# Side-chain replacements in a minibinder against ribose-phosphate pyrophosphokinase 1

The target is ribose-phosphate pyrophosphokinase 1 (prs1) from Archaeoglobus fulgidus.

Target sequence: MVILVGGTNGLMALKVAKISGLPLCYSHVDRYPDGEKYFRFASNIDGEDVVIFNSMHPNPDEIIFETLLIAETAYSNGARSVTCVFPYFAYARSLDTVKGEALPIKTVVKVLKAAGVKKIITVDFHLQENVFGVEHVDLTGMEKLAEYCLEEFSDSFTVLAPDEKAAFWAEKFAAKANCDVVALRKIRIDAENVIIDDLRTGVEGDVVIVDDIVSTGGTVCQAARIAKRAGARRVFVACTHAILARDAMMRILESGIEDIVSTDTILSPVSHVSVADVIASALS

Starting binder sequence: SPEDKIEELLQLIEKLIDRIEKLAEKIKGDPRELLKEISELAEAISRLFDELSKLGNPDIAEEVLQLAEAILDLFEEISRLARQGSPEKLRDKIKRLAELIQTLADKLEQLS

Here is the predicted structure of the unmutated complex.
Amino acid sequence: MVILVGGTNGLMALKVAKISGLPLCYSHVDRYPDGEKYFRFASNIDGEDVVIFNSMHPNPDEIIFETLLIAETAYSNGARSVTCVFPYFAYARSLDTVKGEALPIKTVVKVLKAAGVKKIITVDFHLQENVFGVEHVDLTGMEKLAEYCLEEFSDSFTVLAPDEKAAFWAEKFAAKANCDVVALRKIRIDAENVIIDDLRTGVEGDVVIVDDIVSTGGTVCQAARIAKRAGARRVFVACTHAILARDAMMRILESGIEDIVSTDTILSPVSHVSVADVIASALS
Amino acid sequence: SPEDKIEELLQLIEKLIDRIEKLAEKIKGDPRELLKEISELAEAISRLFDELSKLGNPDIAEEVLQLAEAILDLFEEISRLARQGSPEKLRDKIKRLAELIQTLADKLEQLS
Repeated sequence: MVILVGGTNGLMALKVAKISGLPLCYSHVDRYPDGEKYFRFASNIDGEDVVIFNSMHPNPDEIIFETLLIAETAYSNGARSVTCVFPYFAYARSLDTVKGEALPIKTVVKVLKAAGVKKIITVDFHLQENVFGVEHVDLTGMEKLAEYCLEEFSDSFTVLAPDEKAAFWAEKFAAKANCDVVALRKIRIDAENVIIDDLRTGVEGDVVIVDDIVSTGGTVCQAARIAKRAGARRVFVACTHAILARDAMMRILESGIEDIVSTDTILSPVSHVSVADVIASALS
Repeated sequence: SPEDKIEELLQLIEKLIDRIEKLAEKIKGDPRELLKEISELAEAISRLFDELSKLGNPDIAEEVLQLAEAILDLFEEISRLARQGSPEKLRDKIKRLAELIQTLADKLEQLS
């Protein structure tokens, strides 16, 4: 079994290799003058099980194509199997579509399978179900995030899920933190606007808002305002995948959120919690 | 070409150091601008480590991991200090960040 460092989040691959003791497989990656991708293995992978590491952020389409190219090239060079580790897996927004709308997760899964990917490993996969048609192991960063929040944010807090779907991750987090969970309900007004329903009861003390993904920060900022109105002392955010659009960090801090932490599935100013040991254990 | 990749990385490092030095100029300015620059710096550091991880050299990989851990720890501290508004401590940390990234550049030049 050898680890191939993909185009993104190479530090995750290096950390996992160090923790697991698995050897690294090296490659040369470049572009032709016209922009086409070039790939070649620099290590002998004949007879090996190849594990490809790639996070699908910030350029998911390029990373998906790169992964297909690497997988096909691995088999052409005698690889026994290809496993993909996607610490962040894009295109997992919804399984529901309107007429004429693409369902990109279906396309992504189809091409990964066609390239011969045998197993997919993710961390806190958004859809919460197996859509892959191959072996899928979904790992969680929620226990590691809970440990961090207990050590660095507060020794006692309520967990707030900003919507009903986030309750799934918030409950995993809260089980480790041994605390209560409150979930807010989203009320969609239109395609771009969502209102989070108010809390039915007050909350006292510290609150940690928990979700798998924080992108623009709008949802967590709304949840923080609701928590503050309900009596929260300090409000924090913990998420697995901090996408953080350019102004999300300022928006989050200006909303009265005391601090935010994420895992290292996406590198950011807040990616203080490593999941490399969780991933390494899944490869053993 | 490996030499072409190292030259591209050295150019990326040069731009990164320039951004870090400009960050020091913003310490006493608008906090919104300081935090925006820190976010953009995070993106630049991420790109640097992605490219370094792909060089196909085991000795580079171990050195990258050690330096990356030190650089990210220091960057996390800088990000926290920026939110706290501690200009004396922040300036010293920014200087050390530039020094660590320059150390990475020096190691890449030795390998080219």

All structures and binding outcomes here are computed predictions, with no experimental measurements behind them.

## Round 1: K5R/P31F/F49W/L65E/S79M

In short, K5R/P31F/F49W/L65E/S79M gives far worse predicted binding. No reliable pose emerges, so the new contacts are unknown. Binder L65 originally rests against target L14 and K18, and a charge beside L14 may be costly, but no single replacement can be blamed. The starting design remains the baseline.

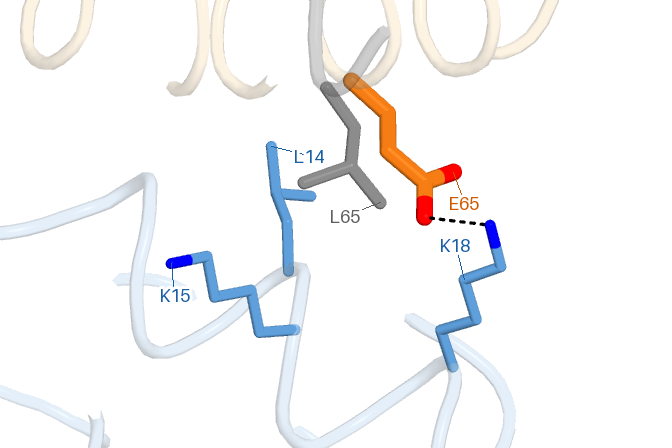
L65E near target L14, K15 and K18, with the old side chain gray, the new one orange and target residues blue. The close-ups each come from a single predicted structure, whose polar contacts are dashed; the discussion ignores those that don't recur across predictions.

## Round 2: F49W/S53W/F75W/E76Q

Predicted binding after F49W/S53W/F75W/E76Q is probably weaker. All three tryptophans find contacts, W53 reaching target V5, and Q76 exchanges a hydrogen bond to target H272 for bonds to S271 and the S268 backbone. However, the pose shifts: binder L35 leaves target M250, and binder D50 loses target T8 and N9. The bulky rings may displace more than they contribute. The baseline stands.

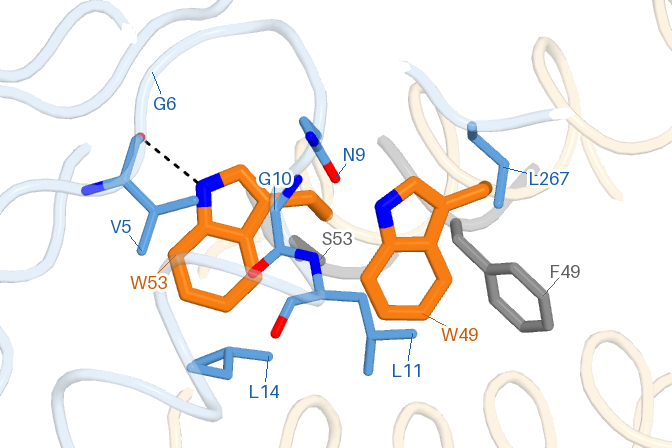
S53W and F49W near target V5, G10, L11 and L14.

## Round 3: S39Y/S46Y/S53M/F75L/S79Y

Introduced into the binder, S39Y/S46Y/S53M/F75L/S79Y improves predicted affinity. Y39 and Y79 lie against target M249 and P269, whereas the serines only grazed the surface. Y46 keeps target L267 and adds a hydrogen bond to the S268 backbone. M53 meets target V5 and L14, while L75 gives up P269.

The pose shifts, and binder K54 and G56 form backbone hydrogen bonds with target strand residues V29 and S27. Covering nonpolar surface that serine cannot reach plausibly explains the collective gain. This design becomes the baseline.

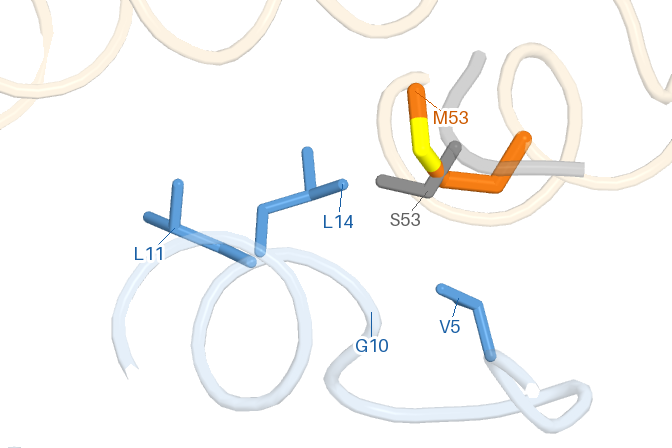
S53M near target V5, G10, L11 and L14.

## Round 4: D50N/E76N

D50N/E76N makes modelled binding essentially no different. N50 still hydrogen-bonds to the target loop backbone, through T8 and G10 instead of N9 and G10, and N76 keeps the bond to target H272. Hydrogen bonding may matter more than charge at these positions. Neither replacement is kept.

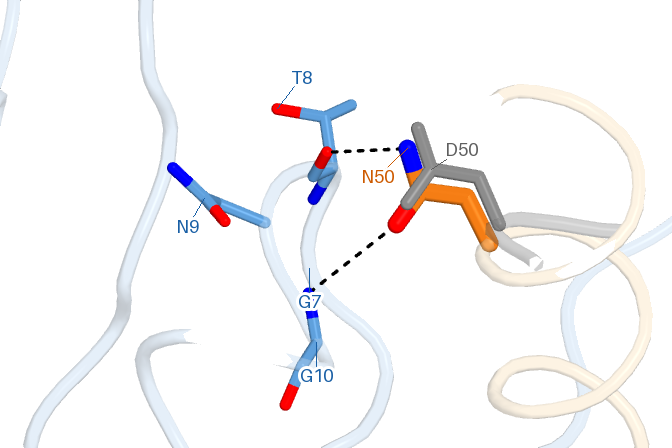
D50N beside target G7, T8, N9 and G10.

## Round 5: E40W/M53V

Carrying E40W/M53V, the binder is expected to bind much as before. W40 loses the salt bridge to target R246 and finds no lasting partner, while V53 retains target V5 and L14. The bridge appears dispensable and a smaller aliphatic side chain adequate, although opposing effects could cancel. The baseline is unchanged.

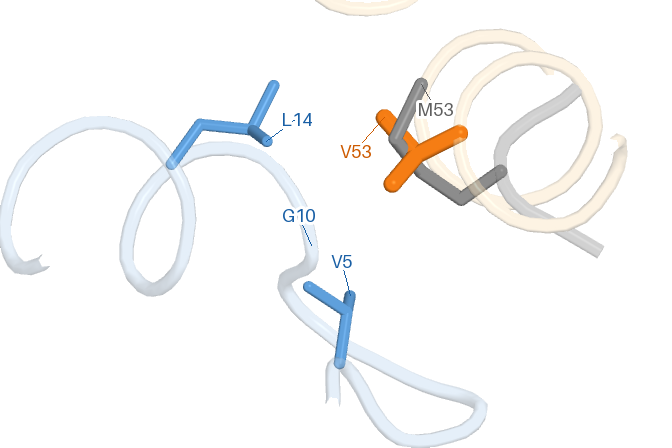
M53V near target V5, G10 and L14.

## Round 6: M53L/V64I

The M53L/V64I replacement enhances predicted affinity. L53 adds target G10 to its contacts with V5 and L14, and I64 settles against target L14, which valine only brushed. Branched aliphatic side chains seem to fit this nonpolar patch closely. Both enter the baseline.

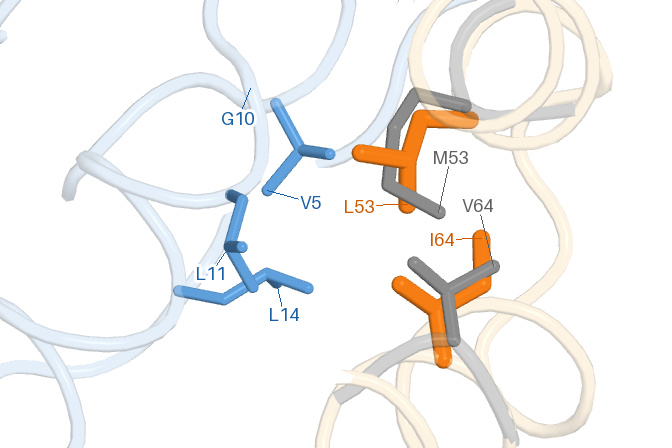
M53L and V64I near target V5, G10, L11 and L14.

## Round 7: R32E/A68W

For R32E/A68W, the prediction is worse binding. E32 touches target M250 but turns a salt bridge with target E254 into a pairing of like charges. W68 keeps target L11 and reaches K15, while binder Y79 loses target P269. Repulsion, added bulk or both may be responsible. The pair is discarded.

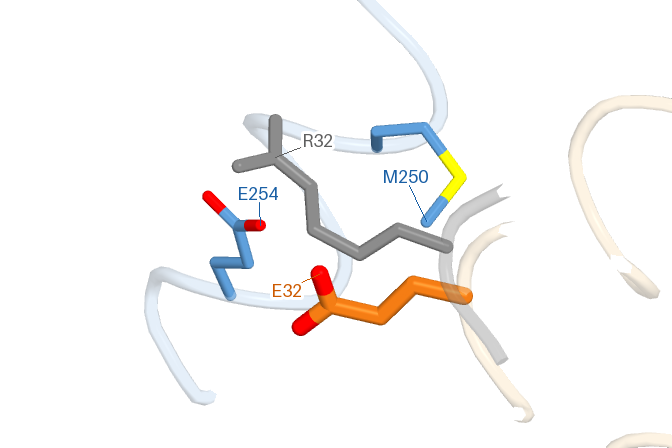
R32E near target M250 and E254.

## Round 8: L55K/L65S/Y79M

Computed binding after L55K/L65S/Y79M is weaker. K55 preserves its backbone hydrogen bond to target H28, but S65 loses target K18 and only skims L14. M79 holds target P269 while releasing M249 and L253. Reduced nonpolar contact at both patches is the likely cost, and the baseline stays.

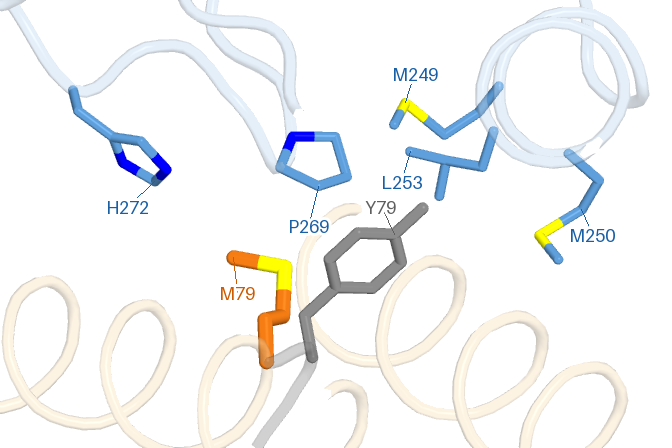
Y79M near target M249, L253 and P269.

## Round 9: I64V/Y79F/R80Q

Introducing I64V/Y79F/R80Q gives improved predicted affinity. F79 retains target M249, L253 and P269 and adds M250, suggesting that this hydrophobic cluster suits a ring without a hydroxyl. The restored V64 hardly reaches target L14, and Q80 loses the salt bridge to target D259, so neither contact appears essential. All three are carried forward.

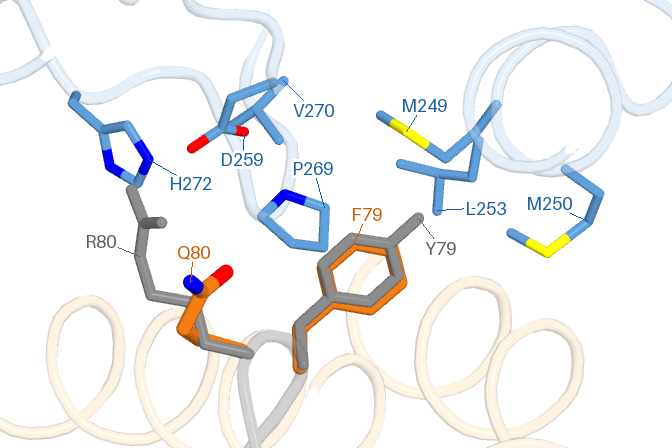
Y79F and R80Q near target M249, M250, L253, D259 and P269.

## Round 10: I78F

I78F makes predicted binding far weaker. Neither side chain contacts the target consistently, so direct contacts do not explain the result. The ring may disturb the binder's own helix packing; among other rearrangements, binder K5 and K36 lose their salt bridges to target D30 and D247. The baseline keeps I78.

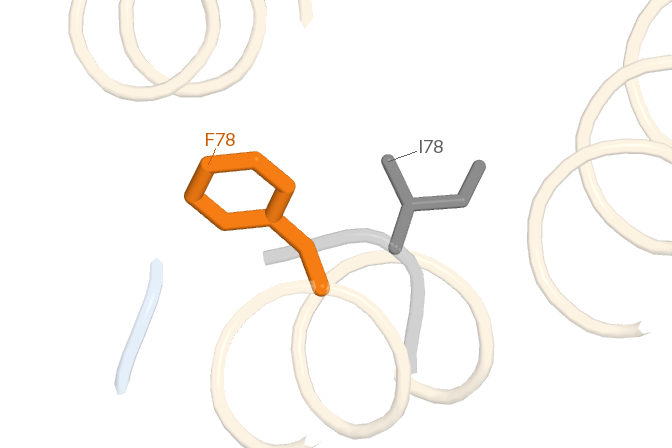
I78F, with the old binder laid onto the new pose and no target residue close enough to draw.

## Round 11: K15E/K36M/L72M

With K15E/K36M/L72M, the binder is predicted to bind about as readily. Binder position 15 has no stable target contact either way. M36 keeps target M250 and trades the D247 salt bridge for contact with R246, while M72 loosens from target L11. These losses seem tolerable, but nothing is adopted.

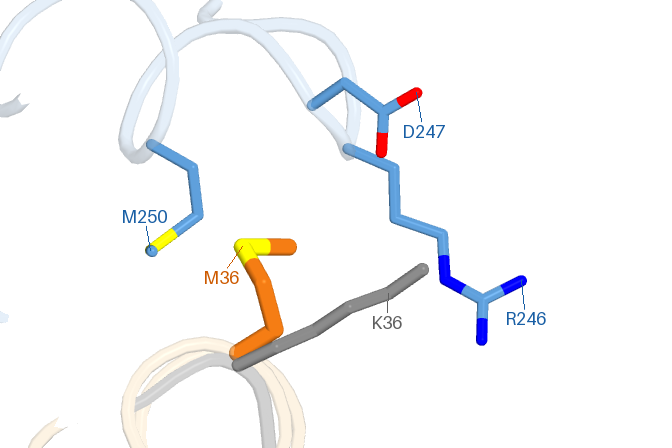
K36M near target R246, D247 and M250.

## Round 12: K15E/E43M/L72M

The K15E/E43M/L72M replacement is roughly neutral for predicted affinity. Binder E15 stays off the interface, M72 holds target L11, and M43 newly reaches target L267 and S268. Binder Y39 and Y46 lose interactions with S268, possibly offsetting that gain. The baseline is retained.

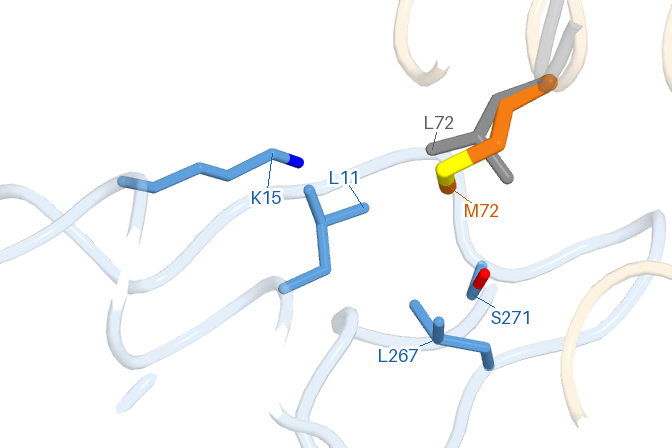
L72M near target L11, K15, L267 and S271.

## Round 13: E43M/L72M

In brief, E43M/L72M likely leaves predicted binding unchanged. M43 again meets target L267 and S268 as Y46 loses its hydrogen bond, and M72 makes only glancing contacts. Comparison with round 12 suggests that binder K15E matters little. Neither methionine is kept.

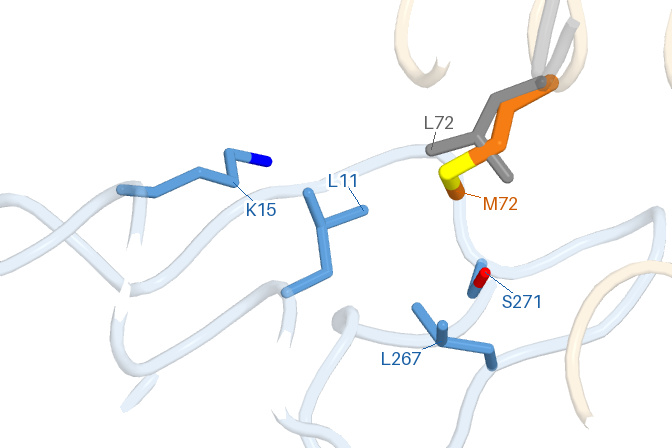
L72M alongside target L11, K15, L267 and S271.

## Round 14: Y39F

Modelled binding after Y39F is about the same. The ring keeps target M249, S268 and P269 and exchanges M250 for L244, so the hydroxyl appears unnecessary. The baseline keeps Y39.

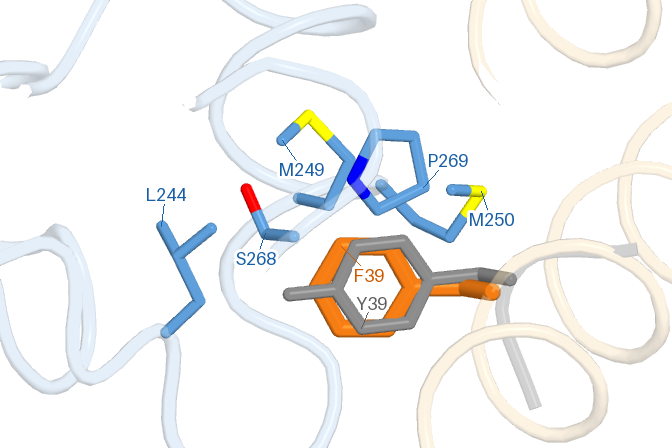
Y39F near target L244, M249, M250, S268 and P269.

## The resulting design

The best design overall comes from round 9. It differs from the start by S39Y/S46Y/S53L/F75L/S79F/R80Q and is predicted to bind far better, with a confidently modelled interface.

Final binder sequence: SPEDKIEELLQLIEKLIDRIEKLAEKIKGDPRELLKEIYELAEAIYRLFDELLKLGNPDIAEEVLQLAEAILDLLEEIFQLARQGSPEKLRDKIKRLAELIQTLADKLEQLS

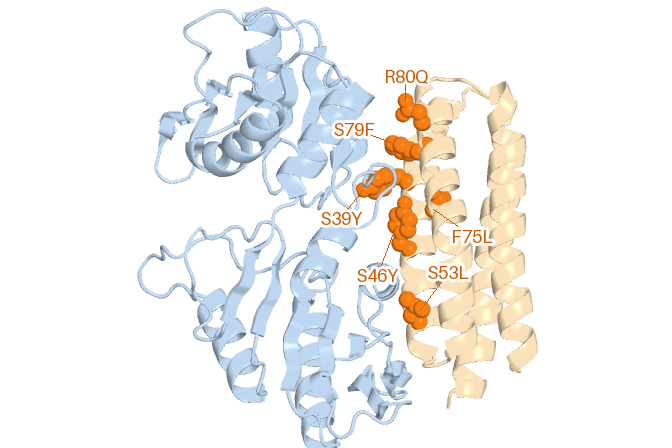
The final complex, with the target pale blue, the binder pale orange and side chains that differ from the start as orange spheres.

The predictions favor covering two nonpolar target patches with the binder's second and third helices, although most evidence comes from grouped replacements. Around target M249, M250, L253 and P269, they favor aromatic rings at binder 39 and 79, with binder Y46 alongside on target L267 and S268. Around target V5, L11 and L14, they favor an aliphatic residue such as leucine at binder 53, supported by L65 and a small A68.

Binder 50 and 76 supply hydrogen bonds, as either acids or amides, and the backbone at 54 and 56 pairs with the target strand. The predictions argue most clearly against phenylalanine at binder 78. More tentatively, they disfavor polar residues at 65, methionine at 79, an acid at 32 facing target E254, and crowding the interface with tryptophans.